# Mutating a minibinder against an HNH nuclease domain-containing protein

Our target is a bacterial HNH nuclease domain-containing protein.

Target sequence: MRYLTKKSDSTILAEELSYDTQSQRLRIKALLLNEQLGFCAYSERYIQNTDAVDIEHFDGRIKATSDDSYFNWYAVLRWMNSHKPKKLDERFLPLPAPSASNLQERIRYEGGIFVCNKDDIEAGNLIKYLGFNNPKLVADREKHVARIIYLKTQMEEGFEDYLATHKEELSFITALEVELDLNLSHLL

Starting binder sequence: QPPEEDDKWYTPEEMLYWELEDYKEEFEEALANGGDGDEIDFLRIEYEEYQAAYKRYEERQKRKQ

The two are predicted to dock like this:
Amino acid sequence: MRYLTKKSDSTILAEELSYDTQSQRLRIKALLLNEQLGFCAYSERYIQNTDAVDIEHFDGRIKATSDDSYFNWYAVLRWMNSHKPKKLDERFLPLPAPSASNLQERIRYEGGIFVCNKDDIEAGNLIKYLGFNNPKLVADREKHVARIIYLKTQMEEGFEDYLATHKEELSFITALEVELDLNLSHLL
Amino acid sequence: QPPEEDDKWYTPEEMLYWELEDYKEEFEEALANGGDGDEIDFLRIEYEEYQAAYKRYEERQKRKQ
Repeated sequence: MRYLTKKSDSTILAEELSYDTQSQRLRIKALLLNEQLGFCAYSERYIQNTDAVDIEHFDGRIKATSDDSYFNWYAVLRWMNSHKPKKLDERFLPLPAPSASNLQERIRYEGGIFVCNKDDIEAGNLIKYLGFNNPKLVADREKHVARIIYLKTQMEEGFEDYLATHKEELSFITALEVELDLNLSHLL
Repeated sequence: QPPEEDDKWYTPEEMLYWELEDYKEEFEEALANGGDGDEIDFLRIEYEEYQAAYKRYEERQKRKQ
């Protein structure tokens, strides 16, 4: 959820790009990836050069309507897109705006799992809808965190500098910040 | 007055259990209503995966004791 933020000065808005043509869709995808610093918006996996990447419509109900816009578009790994519910229906409603500035206060990482306040129905629905706790994702996230922790134990110094210069080797930035007690804001 | 905010948050175990129960209910409802076969298969897989994940989480907590 750290890569769901939208920018009022986005090039996508400035160029008035639309989803109408293949060339515009390719440019939108490239610009979204750049805005997301190369990370999948939903899983926080770093998107490798050979990964399949989709432009995902957060609210599929408005796709191909006049209400569809930059604010509804994210670059995501195809696996995440294919494992999202096929319909946004009442079991996942209401949802917060995905770009809401307070989401990081409403959804926390704890013990390998994203959690929310029991009273925060919108946040709970978002966690389910986007699959933040999908068991396969949780398992891969755990493995990655363990690998980075191991790397830290093997380095006498320069660990944080290594992370800062090797973002393509990092994934799950929210989990890494919590598990390592680090500030990785330069990757957000 | 002391805040009650920490008691209001799901624990990781509670969050997984809630998601597990949600998929279980959806699966049972799809079976009862004669849902589409592909949807029933999807819900069965999700239910089984979350059930296994919940059990693994419980086992890890016991080992930390």

Every structure and binding outcome here is a computed prediction, with no measured affinity behind it.

## E49Y

We begin in the binder's second helix with E49Y, and the modelled interaction gets weaker. The original glutamate rests against target P135 and forms a salt bridge with target K136. Tyrosine touches both and hydrogen bonds to the lysine, while binder P12 loses contact with target V115. The charge pair is gone, but these contacts don't settle whether that, the bulky ring or something else is responsible. The starting design remains the running best.

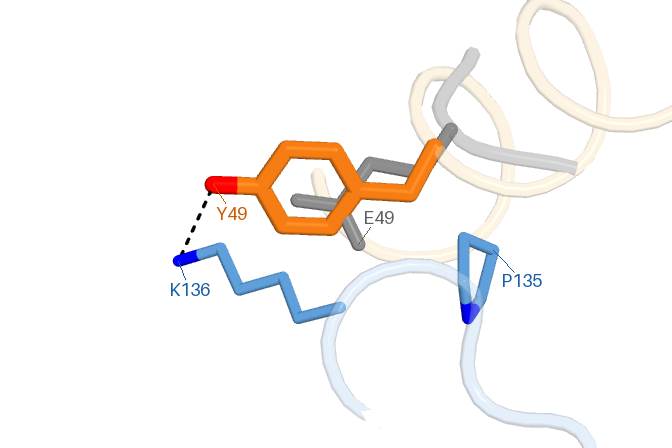
E49Y beside target P135 and K136, with the old side chain in gray, the new one in orange and target residues in blue. Each close-up shows one of several predicted models, with close polar atoms joined by dashes; the text goes by what most predictions agree on, which may be fewer bonds.

## P12N

P12N, near the start of the first helix, is predicted to be damaging. Proline lies against target E110, I113 and V115. Asparagine keeps the I113 contact and hydrogen bonds to the backbone of target E110 and G111. Elsewhere the binder gains contacts with target N117 and R91, though its W18 leaves target K128. My reading is that new polar contacts can't replace a rigid, nonpolar ring on this patch. We keep proline.

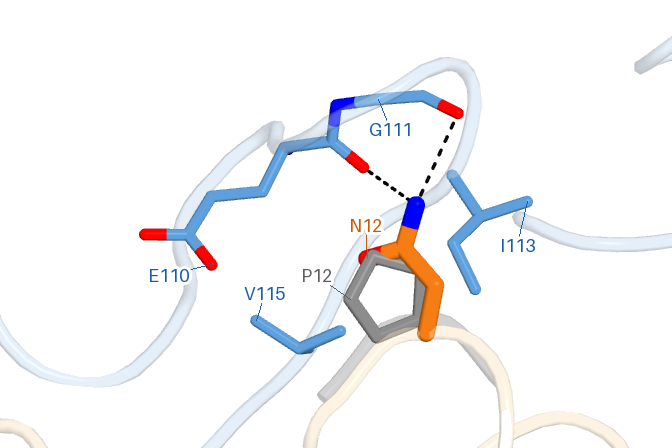
P12N with target E110, G111, I113 and V115.

## M15I

One turn along, M15I leaves the modelled interaction about the same. Methionine reaches across a largely hydrophobic surface made of target I113, V115, C116 and I127. The shorter, branched isoleucine touches only V115 and I127, which suggests that covering this part of the patch is enough. With nothing gained, the running best stands.

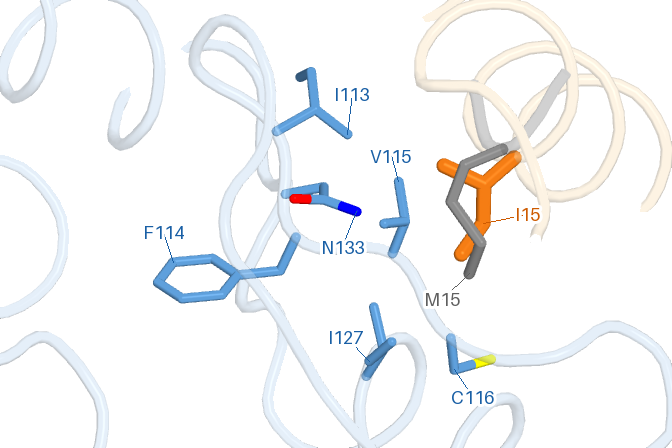
M15I among target residues including I113, V115, C116 and I127.

## Y10M

In the loop before the first helix, Y10M is predicted to be tolerated. Tyrosine leans on target C116 and K118, and its backbone hydrogen bonds to that of C116. Methionine preserves the bond and the K118 contact. Binder D7 and W9 pick up contacts, while binder E14 loses its salt bridge to K118. The backbone bond may matter more than the ring. We don't carry this mutation forward.

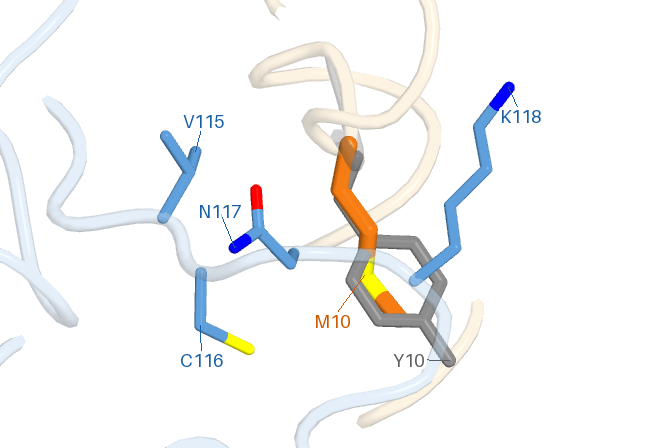
Y10M alongside target V115, C116, N117 and K118.

## D22Y

With D22Y, in the first helix, the modelled interaction holds steady. Aspartate forms a salt bridge with target K128. Tyrosine gives up that charge pairing but still touches the lysine, and extends to target R91 and F92. It looks like an even exchange of electrostatic attraction for buried surface, so aspartate stays.

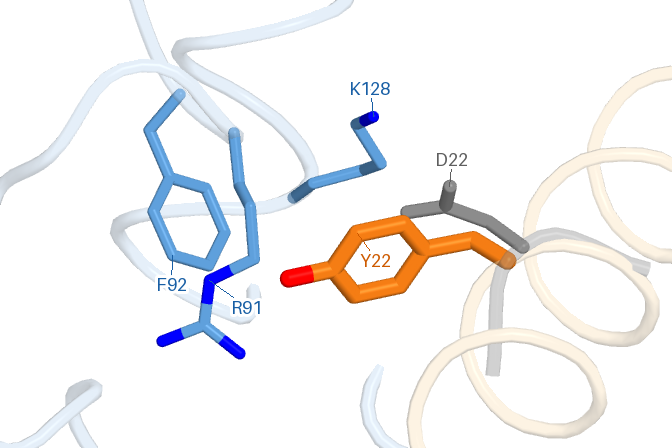
D22Y with target R91, F92 and K128.

## K8T

Back in the binder's opening loop, K8T makes no real difference to the modelled interaction. Lysine holds target K118 through a hydrogen bond between backbones, which threonine can make just as well. Threonine also brushes against K118, while binder D7 comes near the like-charged target D119. The preserved bond probably explains the tolerance, and the running best is unchanged.

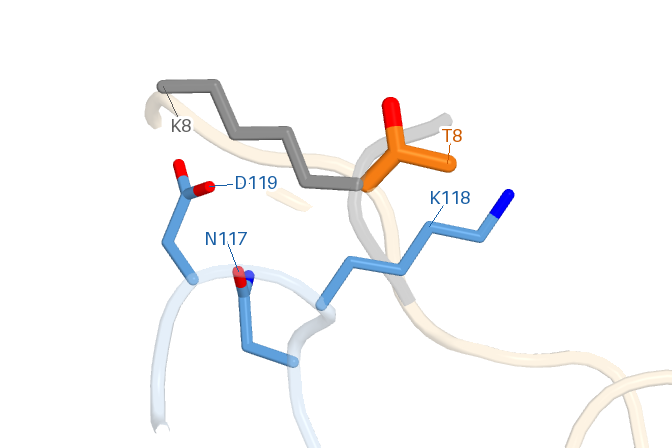
K8T near target N117, K118 and D119.

## E19P

Our next candidate, E19P, is predicted to be damaging. From the middle of the first helix, glutamate hydrogen bonds to target N133, whereas proline makes no lasting contact with the target. Proline also lacks the backbone amide hydrogen that a helix relies on. Both the lost bond and a strained helix could contribute, and we set this candidate aside.

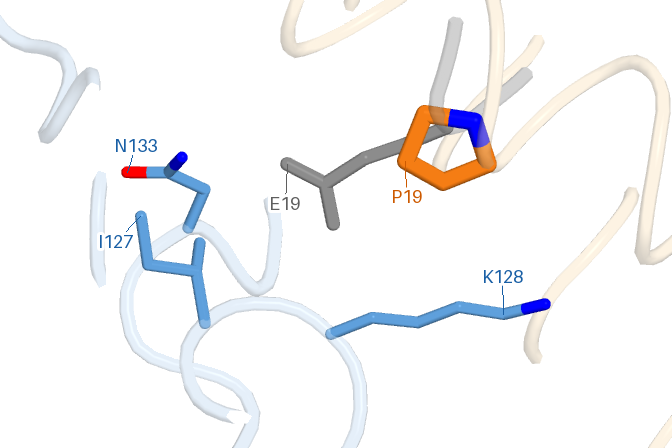
E19P facing target I127, K128 and N133.

## L16E

With L16E, also in the first helix, the modelled interaction gets much weaker. Leucine sits against target I113, and so does glutamate. Apart from binder P12 slipping off target V115, the contacts hardly change, so they don't account for a drop this large. The likely cause is chemical: a carboxylate pressed against a hydrophobic side chain gives up water and gets no partner in return. Leucine stays.

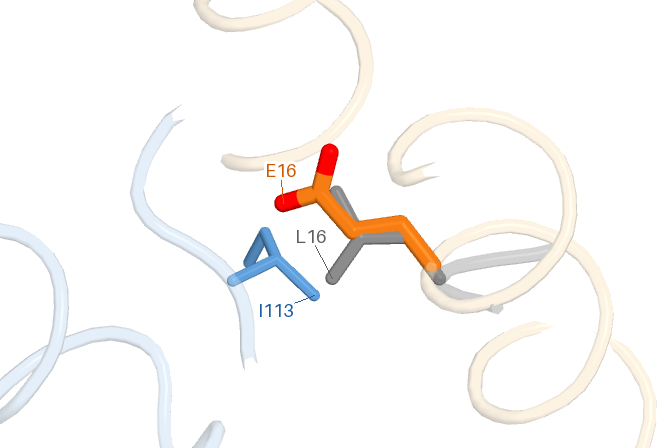
L16E against target I113.

## E19R

We return to position 19 with E19R, and the modelled interaction weakens. The hydrogen bond to target N133 disappears, and arginine lies against target K128, positive beside positive. Binder W18 also lets go of target G124 and K128, and a new salt bridge from binder K8 to target D119 doesn't rescue the candidate. Proline and arginine both lose the N133 bond, so I infer that it matters. We retain glutamate.

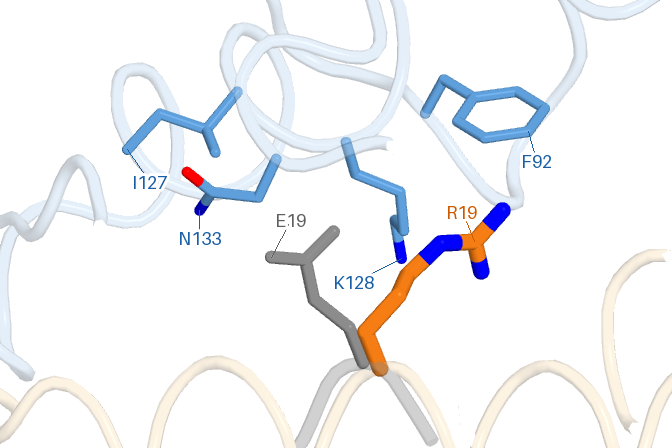
E19R with target F92, I127, K128 and N133.

## E14P

E14P, early in the first helix, is predicted to be severely damaging. Glutamate forms a salt bridge with target K118; with proline, the binder can't be placed reliably on the target, so we have no new contacts to interpret. Remember that Y10M lost the same bridge at no evident cost. That points toward proline disturbing the helix, though it remains an inference. The starting design is still the running best.

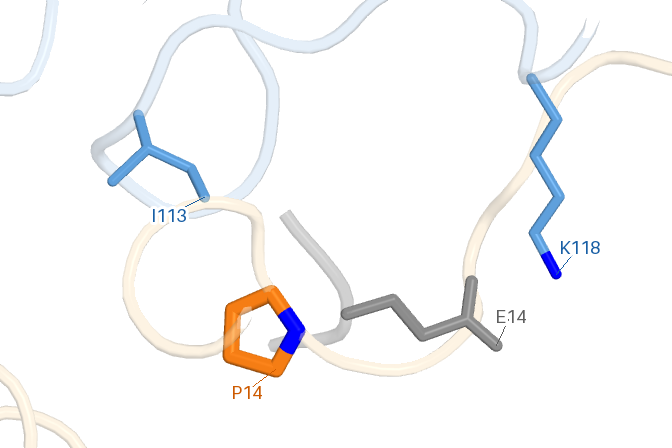
E14P with target I113 and K118.

## Y57K

Late in the second helix, Y57K is predicted to be tolerated. Tyrosine only grazes target G111 and I113, so there seems to be little to lose. Lysine offers a hydrogen bond to the G111 backbone, but such a bond competes with water and may be worth little overall. We keep tyrosine.

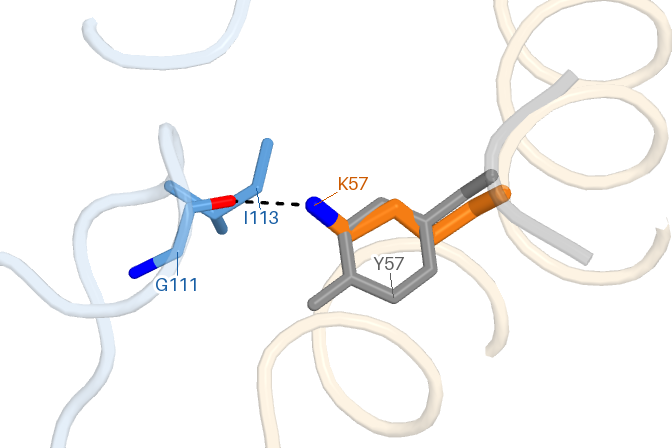
Y57K near target G111 and I113.

## M15F

M15F leaves the modelled interaction essentially where it was. Compared with methionine, phenylalanine drops target I113 and C116, adds target G124, and keeps V115 and I127. Isoleucine kept those last residues too, so this spot appears to accept hydrophobic side chains of quite different shapes. Methionine remains in the running best.

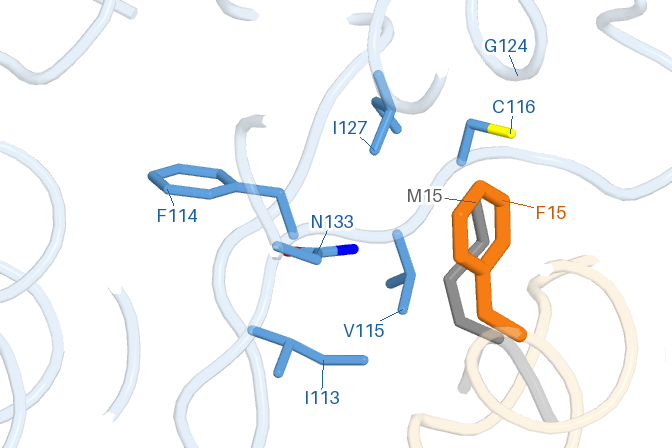
M15F among target residues including I113, V115, C116, G124 and I127.

## A53L

With A53L, in the second helix, the modelled interaction gets stronger. Alanine's methyl group reaches only target P135. Leucine touches P135 and extends to target V138, plausibly filling unused space on a nonpolar surface. Binder R56 also gains a salt bridge with target E142. Binder P12 loses target V115 here too, so that contact seems dispensable. This candidate becomes the running best.

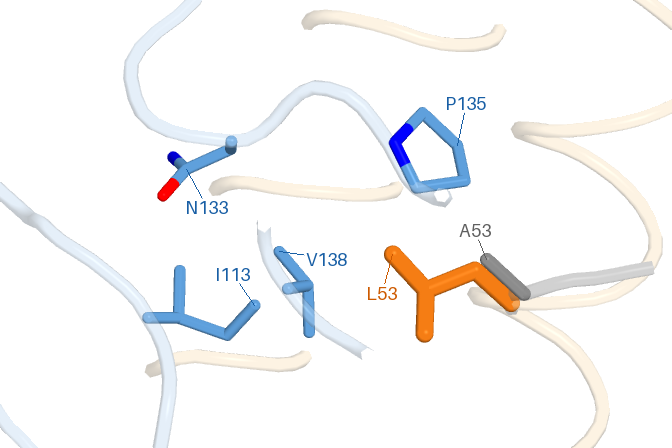
A53L with target I113, N133, P135 and V138.

## Y10D

On the A53L background, Y10D is predicted to be tolerated. Tyrosine now lies against target C116, N117 and K118. Aspartate keeps only K118 among these, along with the backbone hydrogen bond to C116, and contacts shuffle around target G124 and K128. Even a small, charged residue will do, which supports the idea that position 10 works through its backbone. The running best keeps tyrosine.

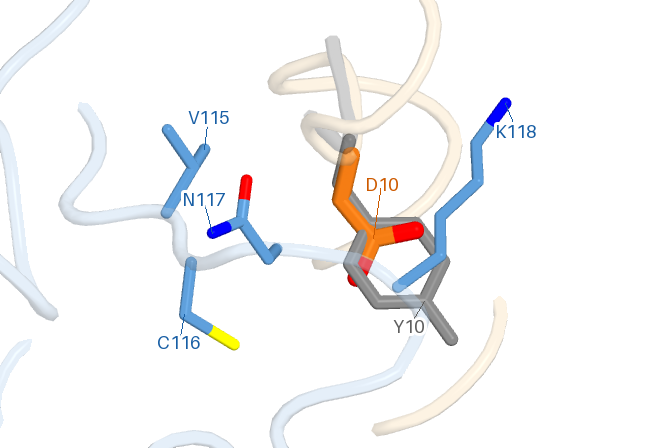
Y10D beside target V115, C116, N117 and K118.

## E49R

Reversing a charge with E49R produces no appreciable change in the modelled interaction. Arginine touches target P135 and K136, replacing glutamate's salt bridge with a close approach of like charges. So that bridge isn't essential, at least with L53 present, and its loss is a doubtful explanation for E49Y. Perhaps a flexible chain fits better here than a rigid ring, although the backgrounds differ. We stay with glutamate.

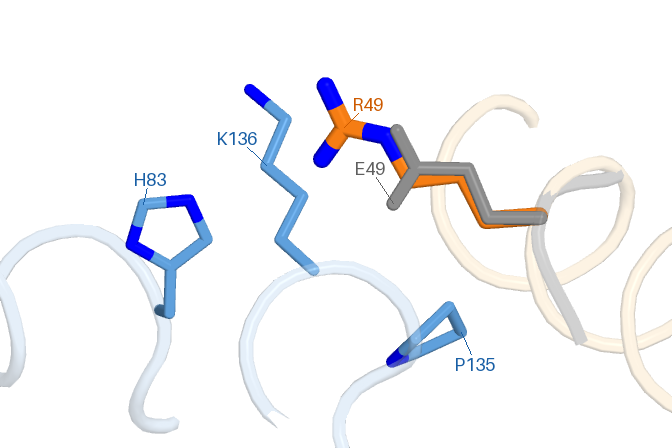
E49R with target H83, P135 and K136.

## E26M

E26M, further along the first helix, is predicted to be advantageous. In the running best, glutamate touches target R91 and forms salt bridges with it and with target K128. Methionine gives up the bridges and lies against R91 and target F92. Binder E19, D22 and F42 also gain contacts with target K128, R91 and H83, respectively. Nonpolar contact with the aromatic ring and the arginine's stem may be worth more than exposed charge pairs. We carry M26 forward alongside L53.

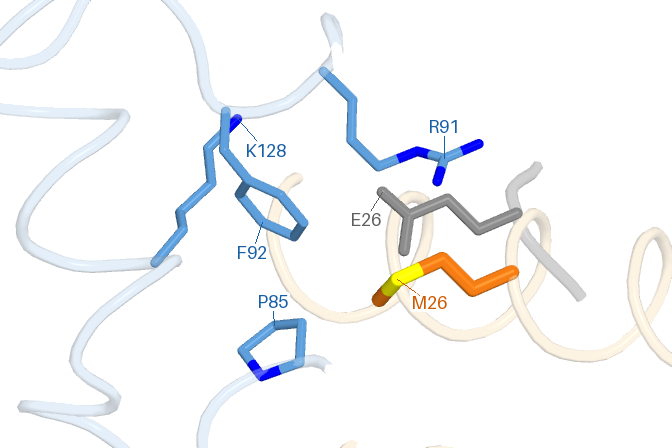
E26M with target P85, R91, F92 and K128.

## K8G

Against this new running best, K8G is predicted to be tolerated. Glycine preserves the backbone bond to target K118 and adds a hydrogen bond involving target N117. Binder W9 loses its own bond to N117, while binder D7 pairs with target R108. As with threonine, the lysine side chain appears unnecessary, but removing it earns nothing and we keep it.

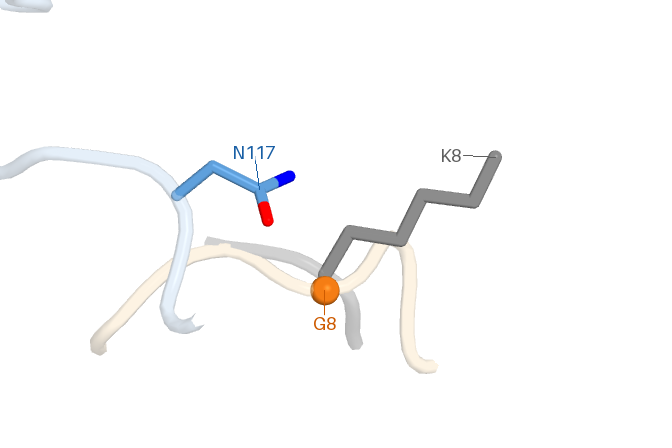
K8G next to target N117.

## Y10F

With Y10F, the modelled interaction stays level. Phenylalanine is tyrosine without the hydroxyl, and it makes the same contacts with target C116, N117 and K118, including the backbone bond. Far away, binder R60 loses its salt bridge with target E142, with no evident penalty. The hydroxyl seems to contribute little, and the running best stands.

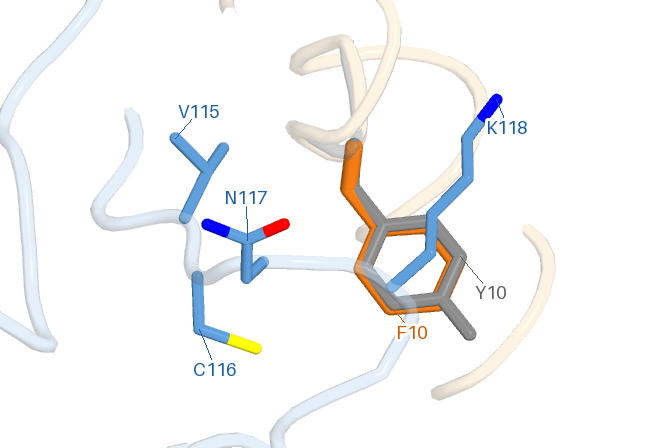
Y10F alongside target V115, C116, N117 and K118.

## The design we end with

The overall best is E26M+A53L. Its modelled interaction is much stronger than the starting design's, and its interface is predicted with confidence.

Final binder sequence: QPPEEDDKWYTPEEMLYWELEDYKEMFEEALANGGDGDEIDFLRIEYEEYQALYKRYEERQKRKQ

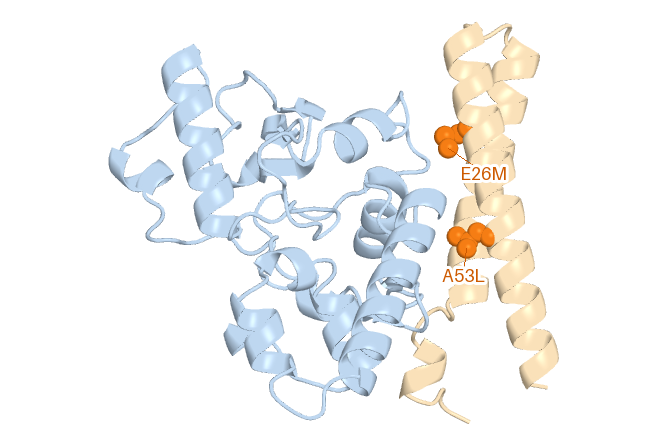
The final complex, with the target in pale blue, the binder in pale orange and the side chains that differ from the start as orange spheres.

## What this target wants from a binder

The predictions favor nonpolar side chains on several separate target patches. Binder P12, M15 and L16 cover the surface around target I113, V115 and I127. Keep proline at 12 and leucine at 16, while 15 accepts methionine, isoleucine or phenylalanine. The predicted gains come from methionine at 26, against target R91 and F92, and leucine at 53, against target P135 and V138.

In the opening loop, the predictions favor preserving the backbone bonds from binder positions 8 and 10 to target K118 and C116, with considerable freedom in the side chains. Between them, W9 lies across target R106, R108 and V115 through N117, although no candidate tests it.

Among polar residues, the models favor glutamate at binder position 19, bonded to target N133. Salt bridges look more negotiable: those from binder positions 22, 26 and 49 can each be given up without predicted loss, given a suitable replacement.

What the predictions disfavor is glutamate at 16, proline at 14 or 19, asparagine at 12, arginine at 19 beside target K128, and tyrosine at 49. The largest predicted penalties come from putting a charge against target I113 and a proline at binder position 14.